Editing a nanobody against a bacterial carrier domain

The surface this nanobody covers is largely helical, with small and greasy side chains set among charged ones and a loop alongside. It belongs to a carrier domain-containing protein from Acidobacteriaceae. All structures and outcomes here are computed, with each effect resting on a model's rating of the interface and none on a measurement.

Target: MGLDTVEIILRTEETFAIDLPDSDCAQVRTVGDLYRLVLEKLSLPYQPATETEAIPTAHNRSRLRTVTPFDFTTPDVWLTLKALIIDQLQVKDSEVHEQATFIHDLGCD

Starting nanobody: EVQLVESGGGLVQAGGSLRLSCVASGIGASTKFMAWYRQPPGNERDWVATIVGETLAYADSVKGRFTVSRDNAKNTLYLQMNSLEPEDTATYYCWDLIKMIWGQGTLVTVSS

This is the structural model for those sequences.
């Protein structure tokens, strides 16, 4: 895992107030892999990144969410991850989609 | 060091319009990765809209009525709210996705 990938993981943990241990991250190759992992950790339903409608869910508020003042929705997760990736890797908006690989498509070392 | 200040809230009748502003100031201030949220009285904050670079997304409840825009020269994010309904009554906040900071909020009250 390159330095950019490690930094993306650390920023993801901070932003969503979740733990992403190495065992969970070992299979993360695409932006979609990270997106689904974050949704799993937040107990949010998956929906394709092209959808923007929030899916109503039971509240999954937890004491572990003290870093952020609100619950995320699935569109929030996608758009926030996209912003982190663009900011870290300086790639174009259009290059960030679920099938994009960090190494080959986004040039992550 | 970065501050977000919302303005433009107020009392409006149903069917009316308001434009909210969020001014980002301080060293490193940017409106490139921003969102609008709202908190109805007695409820949790709800996502309204997000702008990431040139990508815009809206909650289904506001699509077609609300529009996000920005003026990069002024470091200002806008939320144009049309066809307002009493259910839109809330304190509206802007959020910086990267710096993880909120503004102080601006209250919108929509009367029937």
């Amino acid at each position: 895992m390159g330095l950019d990938t490690v930094e993306i993981i650390l920023r993801t943990e901070e932003t969503f107030a979740i733990d992403l241990p190495d065992s969970d991250c070992a299979q993360v190759r695409t932006v979609g892999d990270l997106y689904r992992l974050v949704l799993e950790k937040l107990s949010l339903p998956y929906q394709p990144a092209t959808e923007t409608e929030a899916i109503p869910t039971a509240h999954n508020r937890s004491r572990l969410r003290t870093v952020t003042p609100f619950d995320f929705t699935t569109p929030d997760v996608w758009l926030t991850l996209k912003a982190l990736i663009i900011d870290q890797l300086q790639v174009k908006d259009s290059e960030v989609h679920e099938q994009a690989t960090f190494i080959h498509d986004l040039g992550c070392d | 060091e970065v501050q977000l200040v919302e303005s433009g809230g107020g009392l409006v009748q149903a069917g009316g319009s308001l434009r909210l502003s969020c001014v980002a100031s301080g060293i490193g201030a940017s409106t490139k990765f921003m969102a609008w949220y709202r908190q109805p009285p007695g409820n949790e904050r709800d996502w309204v809209a997000t702008i990431v670079g040139e990508t815009l997304a809206y909650a289904d409840s506001v699509k077609g009525r609300f529009t996000v825009s920005r003026d990069n020269a002024k470091n200002t994010l806008y939320l144009q709210m049309n066809s307002l309904e009493p259910e839109d009554t809330a304190t509206y906040y802007c959020w910086d996705l990267i710096k993880m900071i909120w503004g102080q909020g601006t209250l919108v009250t929509v009367s029937s």

Numbering runs sequentially along each chain and follows no antibody scheme. Every edit is in the binder, and each mutant is built on and compared with the running best, initially the starting nanobody.

1. Problem: What does E54K, a charge reversal in CDR2, do? Solution: Computed binding goes down. Binder E54 hydrogen-bonds through its backbone to target D93, while the mutant cannot be placed with confidence. Lysine might seem a natural partner for aspartate, and it retains the backbone atoms, so this contact does not explain the loss.

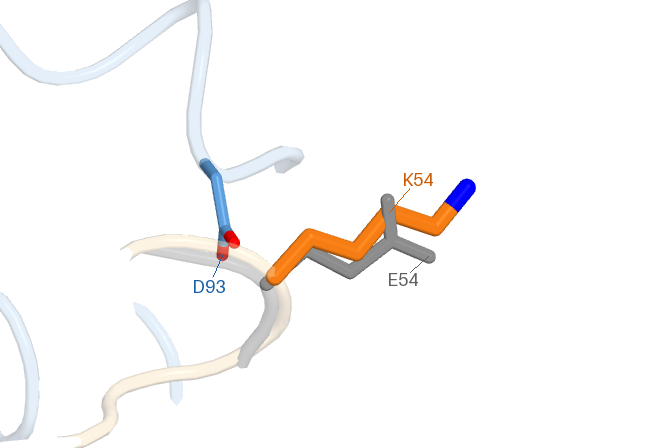
E54K overlaid on the earlier pose near target D93, with the old side chain in gray, the new one in orange and the target in blue. The close-ups each come from a single predicted structure, whose polar contacts are dashed; the description keeps to bonds found in a majority of the models.

2. Problem: How does the CDR2 pair E54I/Y58R fare? Solution: It is disfavored by the calculation. Binder E54 has its backbone bond to target D93, binder Y58 has no stable contact, and the mutant yields no reliable pose. Both replacements of E54 fare poorly, hinting that glutamate suits this loop, although Y58R could contribute here.

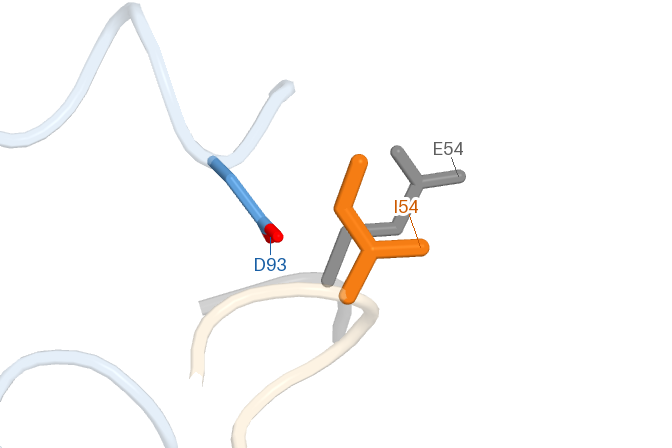
E54I overlaid on the earlier pose, with target D93.

3. Problem: What happens when G53E gives a CDR2 glycine a side chain? Solution: The edit is expected to enhance affinity, and it joins the running best. The glycine only grazes target D93, whereas glutamate rests against target I86 and D93. The pose shifts, bringing binder T55 against target E53. The added contact plausibly outweighs the cost of putting two acids together.

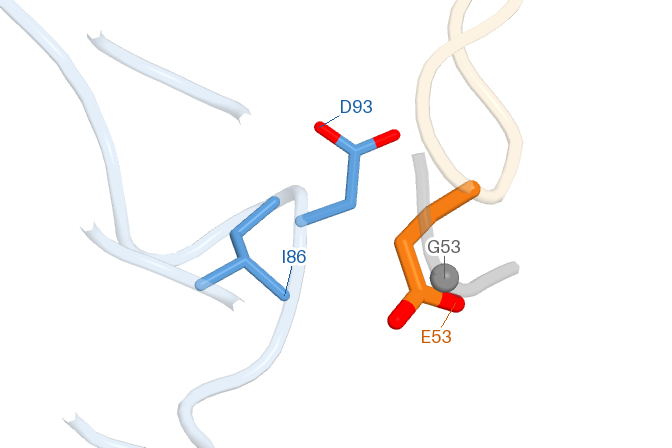
G53E beside target I86 and D93.

4. Problem: What comes of F33Y/I98G, in CDR1 and CDR3? Solution: Computed binding drops sharply, and no dependable pose remains. Binder F33 lies on target A83, I86 and D87, and binder I98 on target A83, L84 and D87. Glycine would uncover part of this helix and tyrosine would add a polar group to it, so either could be responsible.

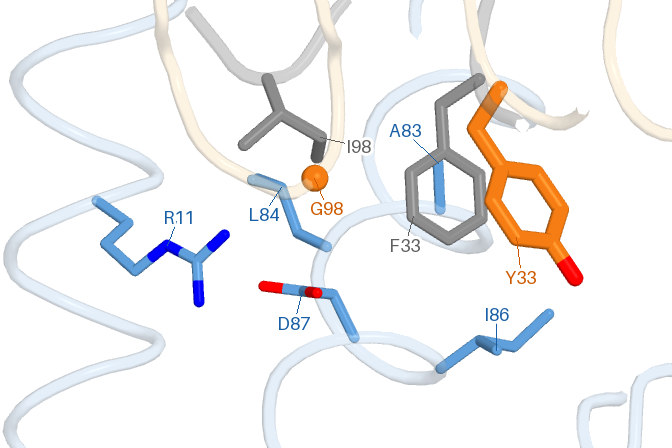
I98G and F33Y with target R11, A83, L84, I86 and D87.

5. Problem: How does CDR2 respond to T50Y/T55Y? Solution: The pair is expected to reduce affinity. In the running best, binder T50 touches target L79, while binder T55 touches target E53 and hydrogen-bonds to target D93. The mutant's placement is uncertain, perhaps because one or both rings need more room than a threonine leaves.

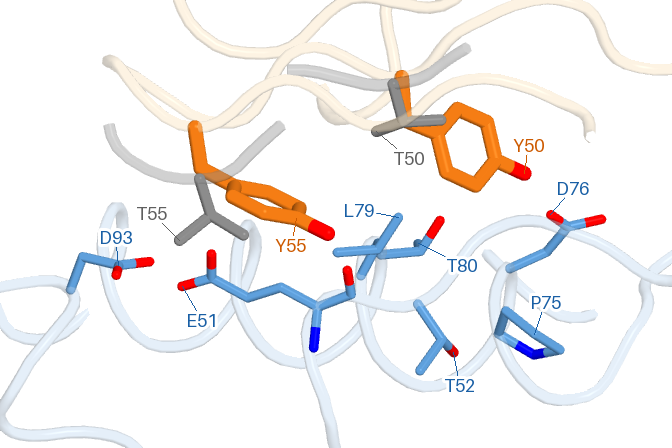
T55Y and T50Y with target residues including T52, D76, L79 and D93.

6. Problem: What is the effect of A57V/M100Q, in CDR2 and CDR3? Solution: The calculation favors this mutant, and both edits carry forward. Alanine only brushes target T52, I55 and L79, but the larger valine sits against T52 and L79, a sensible hydrophobic fit. Methionine touches target E14 and T15, and glutamine keeps only T15. Binder E44 also loses its proximity to the like-charged target D71. The gain cannot be assigned to one edit.

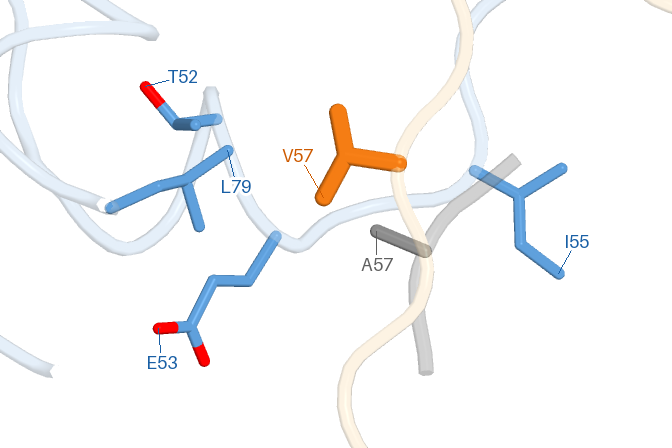
A57V among target T52, E53, I55 and L79.

7. Problem: What does L97M do in CDR3? Solution: Computed binding falls. The leucine contacts target A83, while methionine contacts target L79 and T80 instead. A flexible, unbranched chain may fit this spot less well, but the exchange of contacts offers no clear explanation.

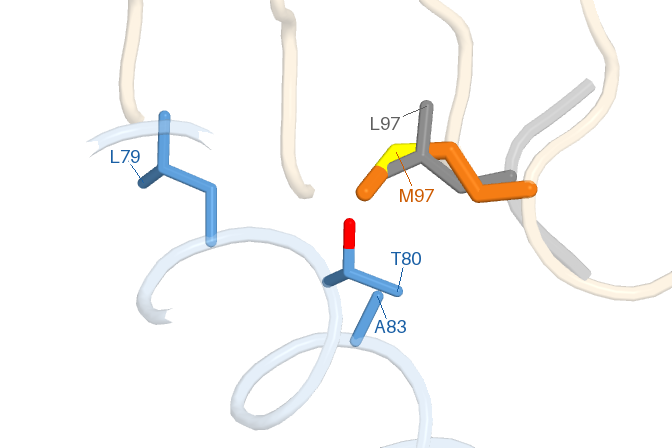
L97M with target L79, T80 and A83.

8. Problem: How does T55N/I98F, spanning CDR2 and CDR3, compare? Solution: It is strongly disfavored by the calculation and has no trustworthy pose. Before the edits, binder T55 hydrogen-bonds to target K82 and D93, and binder I98 covers target A83, L84 and D87. Asparagine could misalign those bonds, or phenylalanine could crowd the helix.

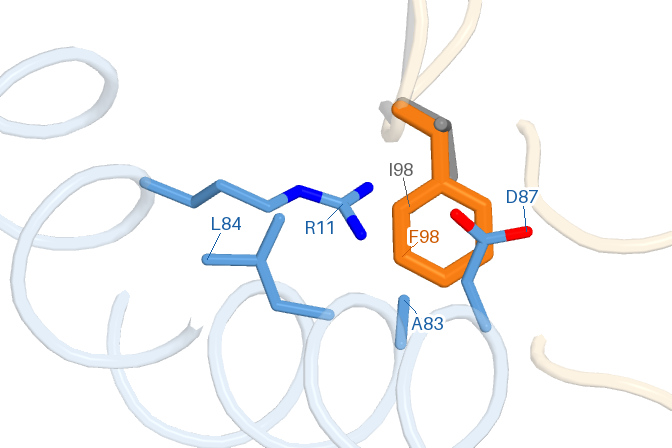
I98F overlaid on the earlier pose, with target R11, A83, L84 and D87.

9. Problem: What follows from Y58V alone in CDR2? Solution: The edit is expected to lower affinity. Neither side chain makes a lasting target contact, yet the pose moves. Binder L97 gains contact with target T80, and binder T55 loses its backbone hydrogen bond to target D93. The tyrosine may help indirectly by supporting the loop.

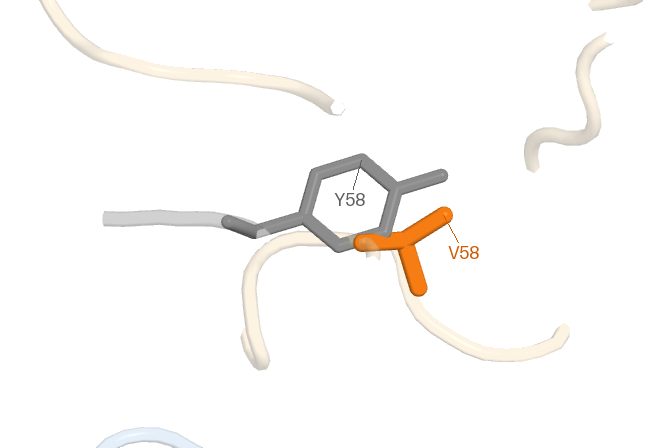
Y58V, with no target residue close enough to be drawn.

10. Problem: What does swapping isomers with I98L do in CDR3? Solution: Computed binding goes up, and leucine enters the running best. Both side chains lie against target A83, L84 and D87, so the contacts do not account for the gain. Moving the branch one carbon outward may simply match the helix surface better.

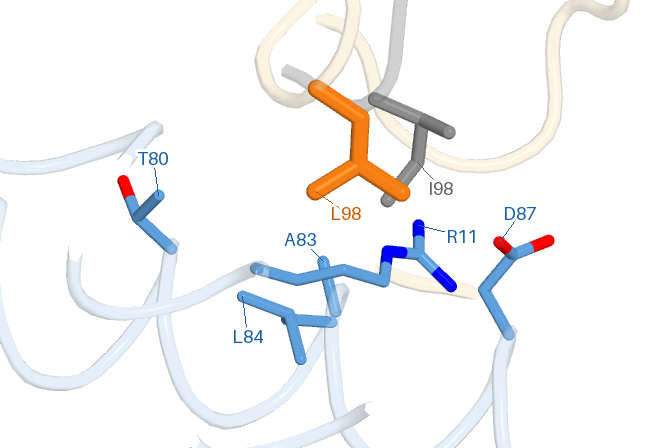
I98L with target R11, T80, A83, L84 and D87.

11. Problem: How does Q100Y fare in CDR3? Solution: A large reduction in affinity is expected. Binder Q100 hydrogen-bonds to the backbone of target T15, and tyrosine keeps such a bond while also pressing against T15. The contacts leave the loss unexplained, though a rigid ring may be harder to accommodate than flexible glutamine or methionine.

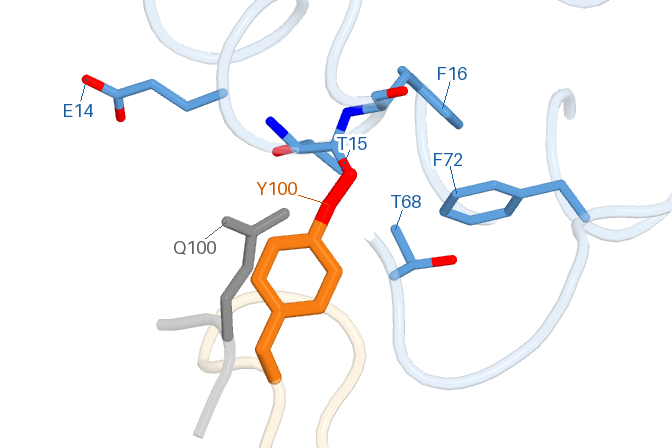
Q100Y with target residues including E14, T15 and F16.

12. Problem: What about T31V/E53D, in CDR1 and CDR2? Solution: This pair is favored by the calculation and becomes part of the running best. Binder position 31 has no consistent target contact before or after. As the pose shifts, binder D53 retains the glutamate's contact with target D93 and adds a hydrogen bond to its backbone, although their like charges sit close. That bond is a plausible benefit, but neither edit is tested alone.

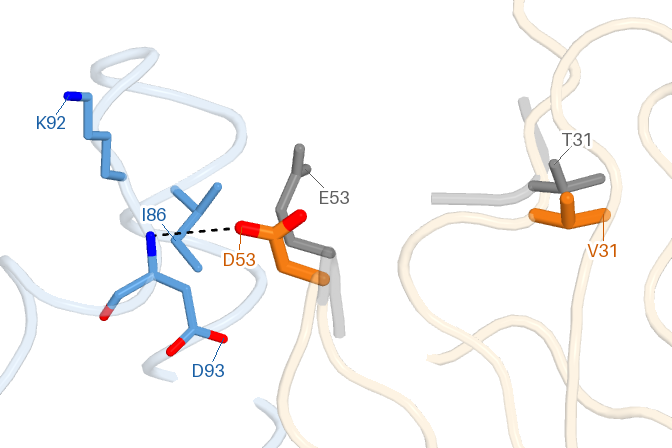
E53D and T31V with target I86, K92 and D93.

13. Problem: What results from F33I/L98Y, in CDR1 and CDR3? Solution: Computed binding goes down steeply, leaving no credible pose. Binder F33 and L98 together cover target A83, L84, I86 and D87. The edits remove a ring from one position and add one at the other, and either could spoil the fit along this helix.

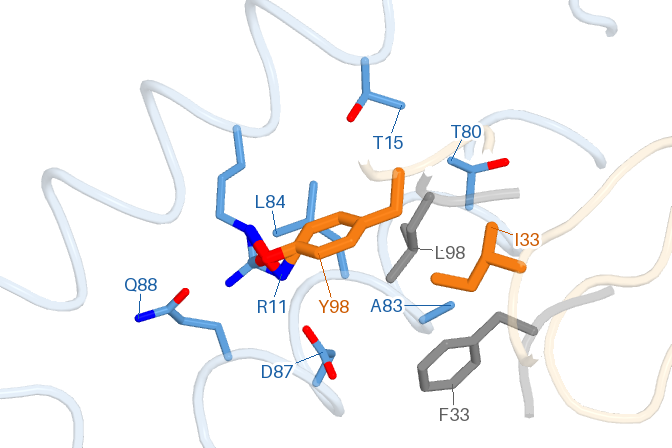
L98Y and F33I with target residues including A83, L84 and D87.

14. Problem: How does CDR3 take W95F/L97P? Solution: The calculation heavily disfavors it and cannot settle on a pose. Binder W95 leans on target F70, while binder L97 now makes only glancing contact with target L79 and T80. The smaller ring could weaken the aromatic contact, or proline could distort the loop's backbone.

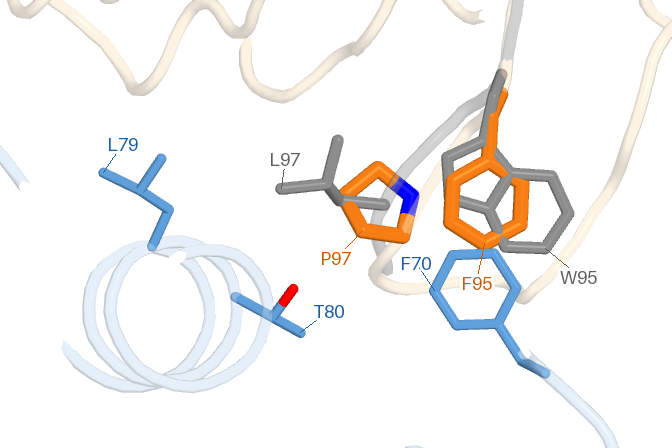
L97P and W95F with target F70, L79 and T80.

15. Problem: What does F33Y/V57A do across CDR1 and CDR2? Solution: It is expected to reduce affinity greatly. Tyrosine keeps the phenylalanine's contacts with target A83, I86 and D87, and binder Y37 gains a hydrogen bond to target D76. However, valine's packing against target P56 and L79 gives way to alanine's faint contact with target T52 and L79. That lost packing and the added hydroxyl are both possible causes.

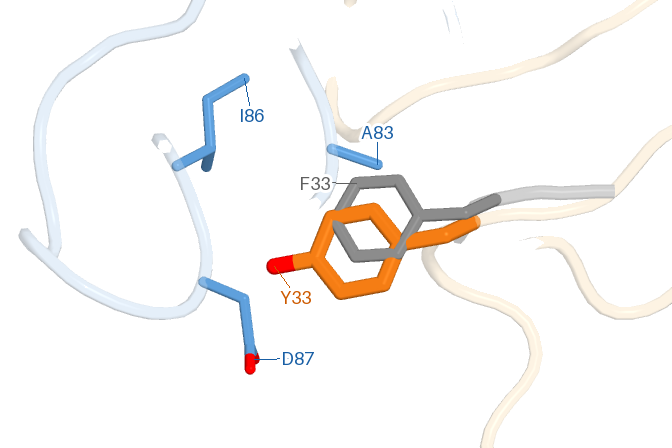
F33Y with target A83, I86 and D87.

16. Problem: What is the outcome of D53R/T55V in CDR2? Solution: Computed binding plunges, and the pose becomes unreliable. Binder D53 bonds to the backbone of target D93, and binder T55 to target K82 and D93. Arginine removes a like-charge pairing but is much longer and lacks the carboxylate, while valine has threonine's shape without its hydroxyl. Either could break these hydrogen bonds.

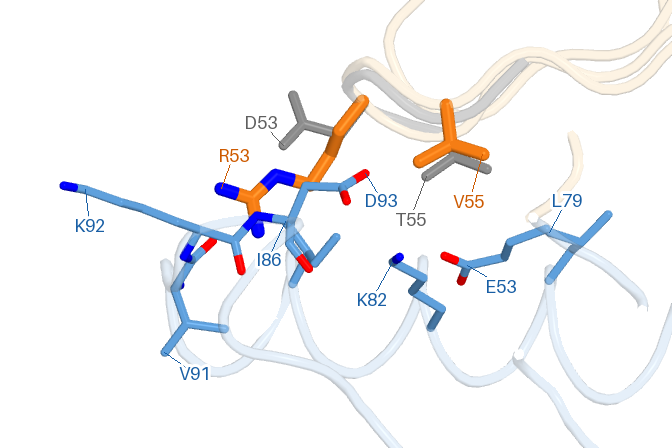
T55V and D53R overlaid on the earlier pose, with target residues including E53, K82 and D93.

17. Problem: Where does A29S/V57A, in CDR1 and CDR2, lead? Solution: The mutant is disfavored by the calculation. Binder position 29 makes no regular target contact in either form. Alanine at binder position 57 again only skims target P56 and L79, along with T52, while binder E54 gains contact with target D93. Both mutants containing V57A lose ground, suggesting that valine's bulk helps, though each has a second edit.

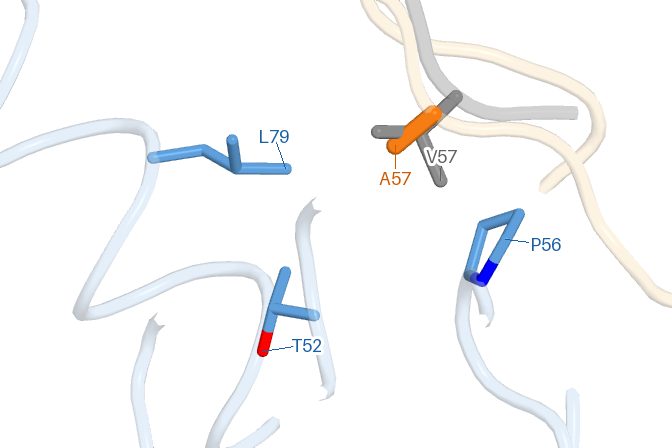
V57A with target T52, P56 and L79.

18. Problem: How does T55K/L98F fare in CDR2 and CDR3? Solution: Affinity is expected to fall substantially, and no convincing pose emerges. Binder T55 bonds to target K82 and D93, and binder L98 rests on target A83, L84 and D87. Lysine would bring a positive charge near target K82, and phenylalanine may be too bulky for the helix. Their effects cannot be separated.

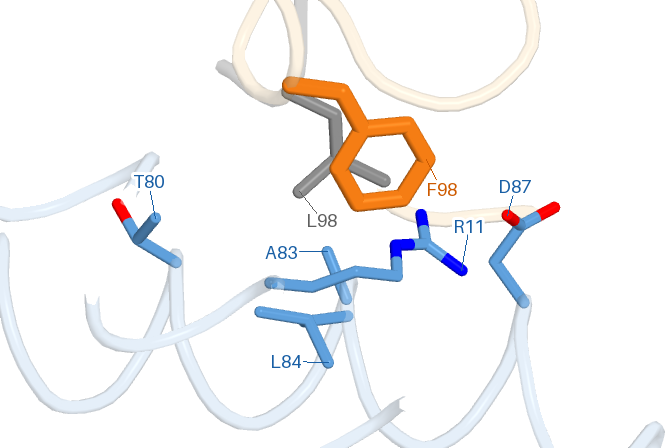
L98F with target R11, T80, A83, L84 and D87.

The best design overall is mutant 12, which carries T31V/G53D/A57V/I98L/M100Q relative to the start. Its computed binding is far better than the starting nanobody's, and its interface is predicted with confidence.

Final nanobody: EVQLVESGGGLVQAGGSLRLSCVASGIGASVKFMAWYRQPPGNERDWVATIVDETLVYADSVKGRFTVSRDNAKNTLYLQMNSLEPEDTATYYCWDLLKQIWGQGTLVTVSS

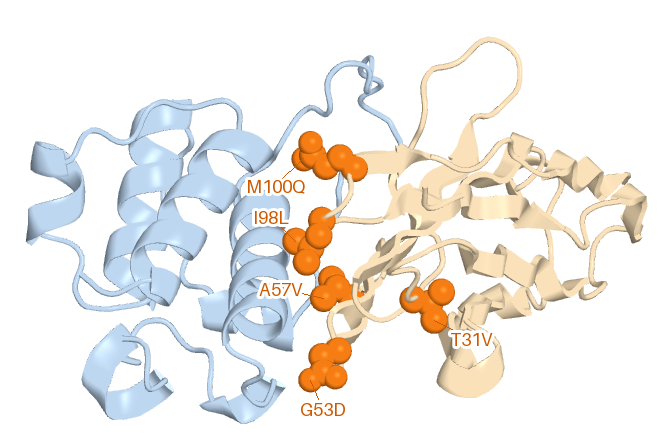
The whole final complex, with the target in pale blue, the binder in pale orange and side chains that differ from the start as orange spheres.

For this target, the predictions favor close hydrophobic coverage of the helix running from L79 to D87. On the binder, that means phenylalanine at 33, leucine at 98 and compact T50, V52 and V57 around target L79. Binder Y37, W95 and W102 provide aromatic contact with target F70 in the neighboring loop.

At the edges, the predictions favor well-placed hydrogen bonds: binder D53, E54 and T55 with target D93, binder T55 with target K82, and binder Q100 with the backbone of target T15. They also favor keeping binder L97 and Y58, despite little or no direct contact.

The edits to avoid on this evidence include tyrosine at binder position 100 and positive charges at 53 to 55, however inviting target D93 looks. Rings or glycine at 98, alanine at 57 and replacements of F33 or T55 also appear only in disfavored mutants. Apart from Q100Y and E54K, these warnings rest on paired edits and are less certain.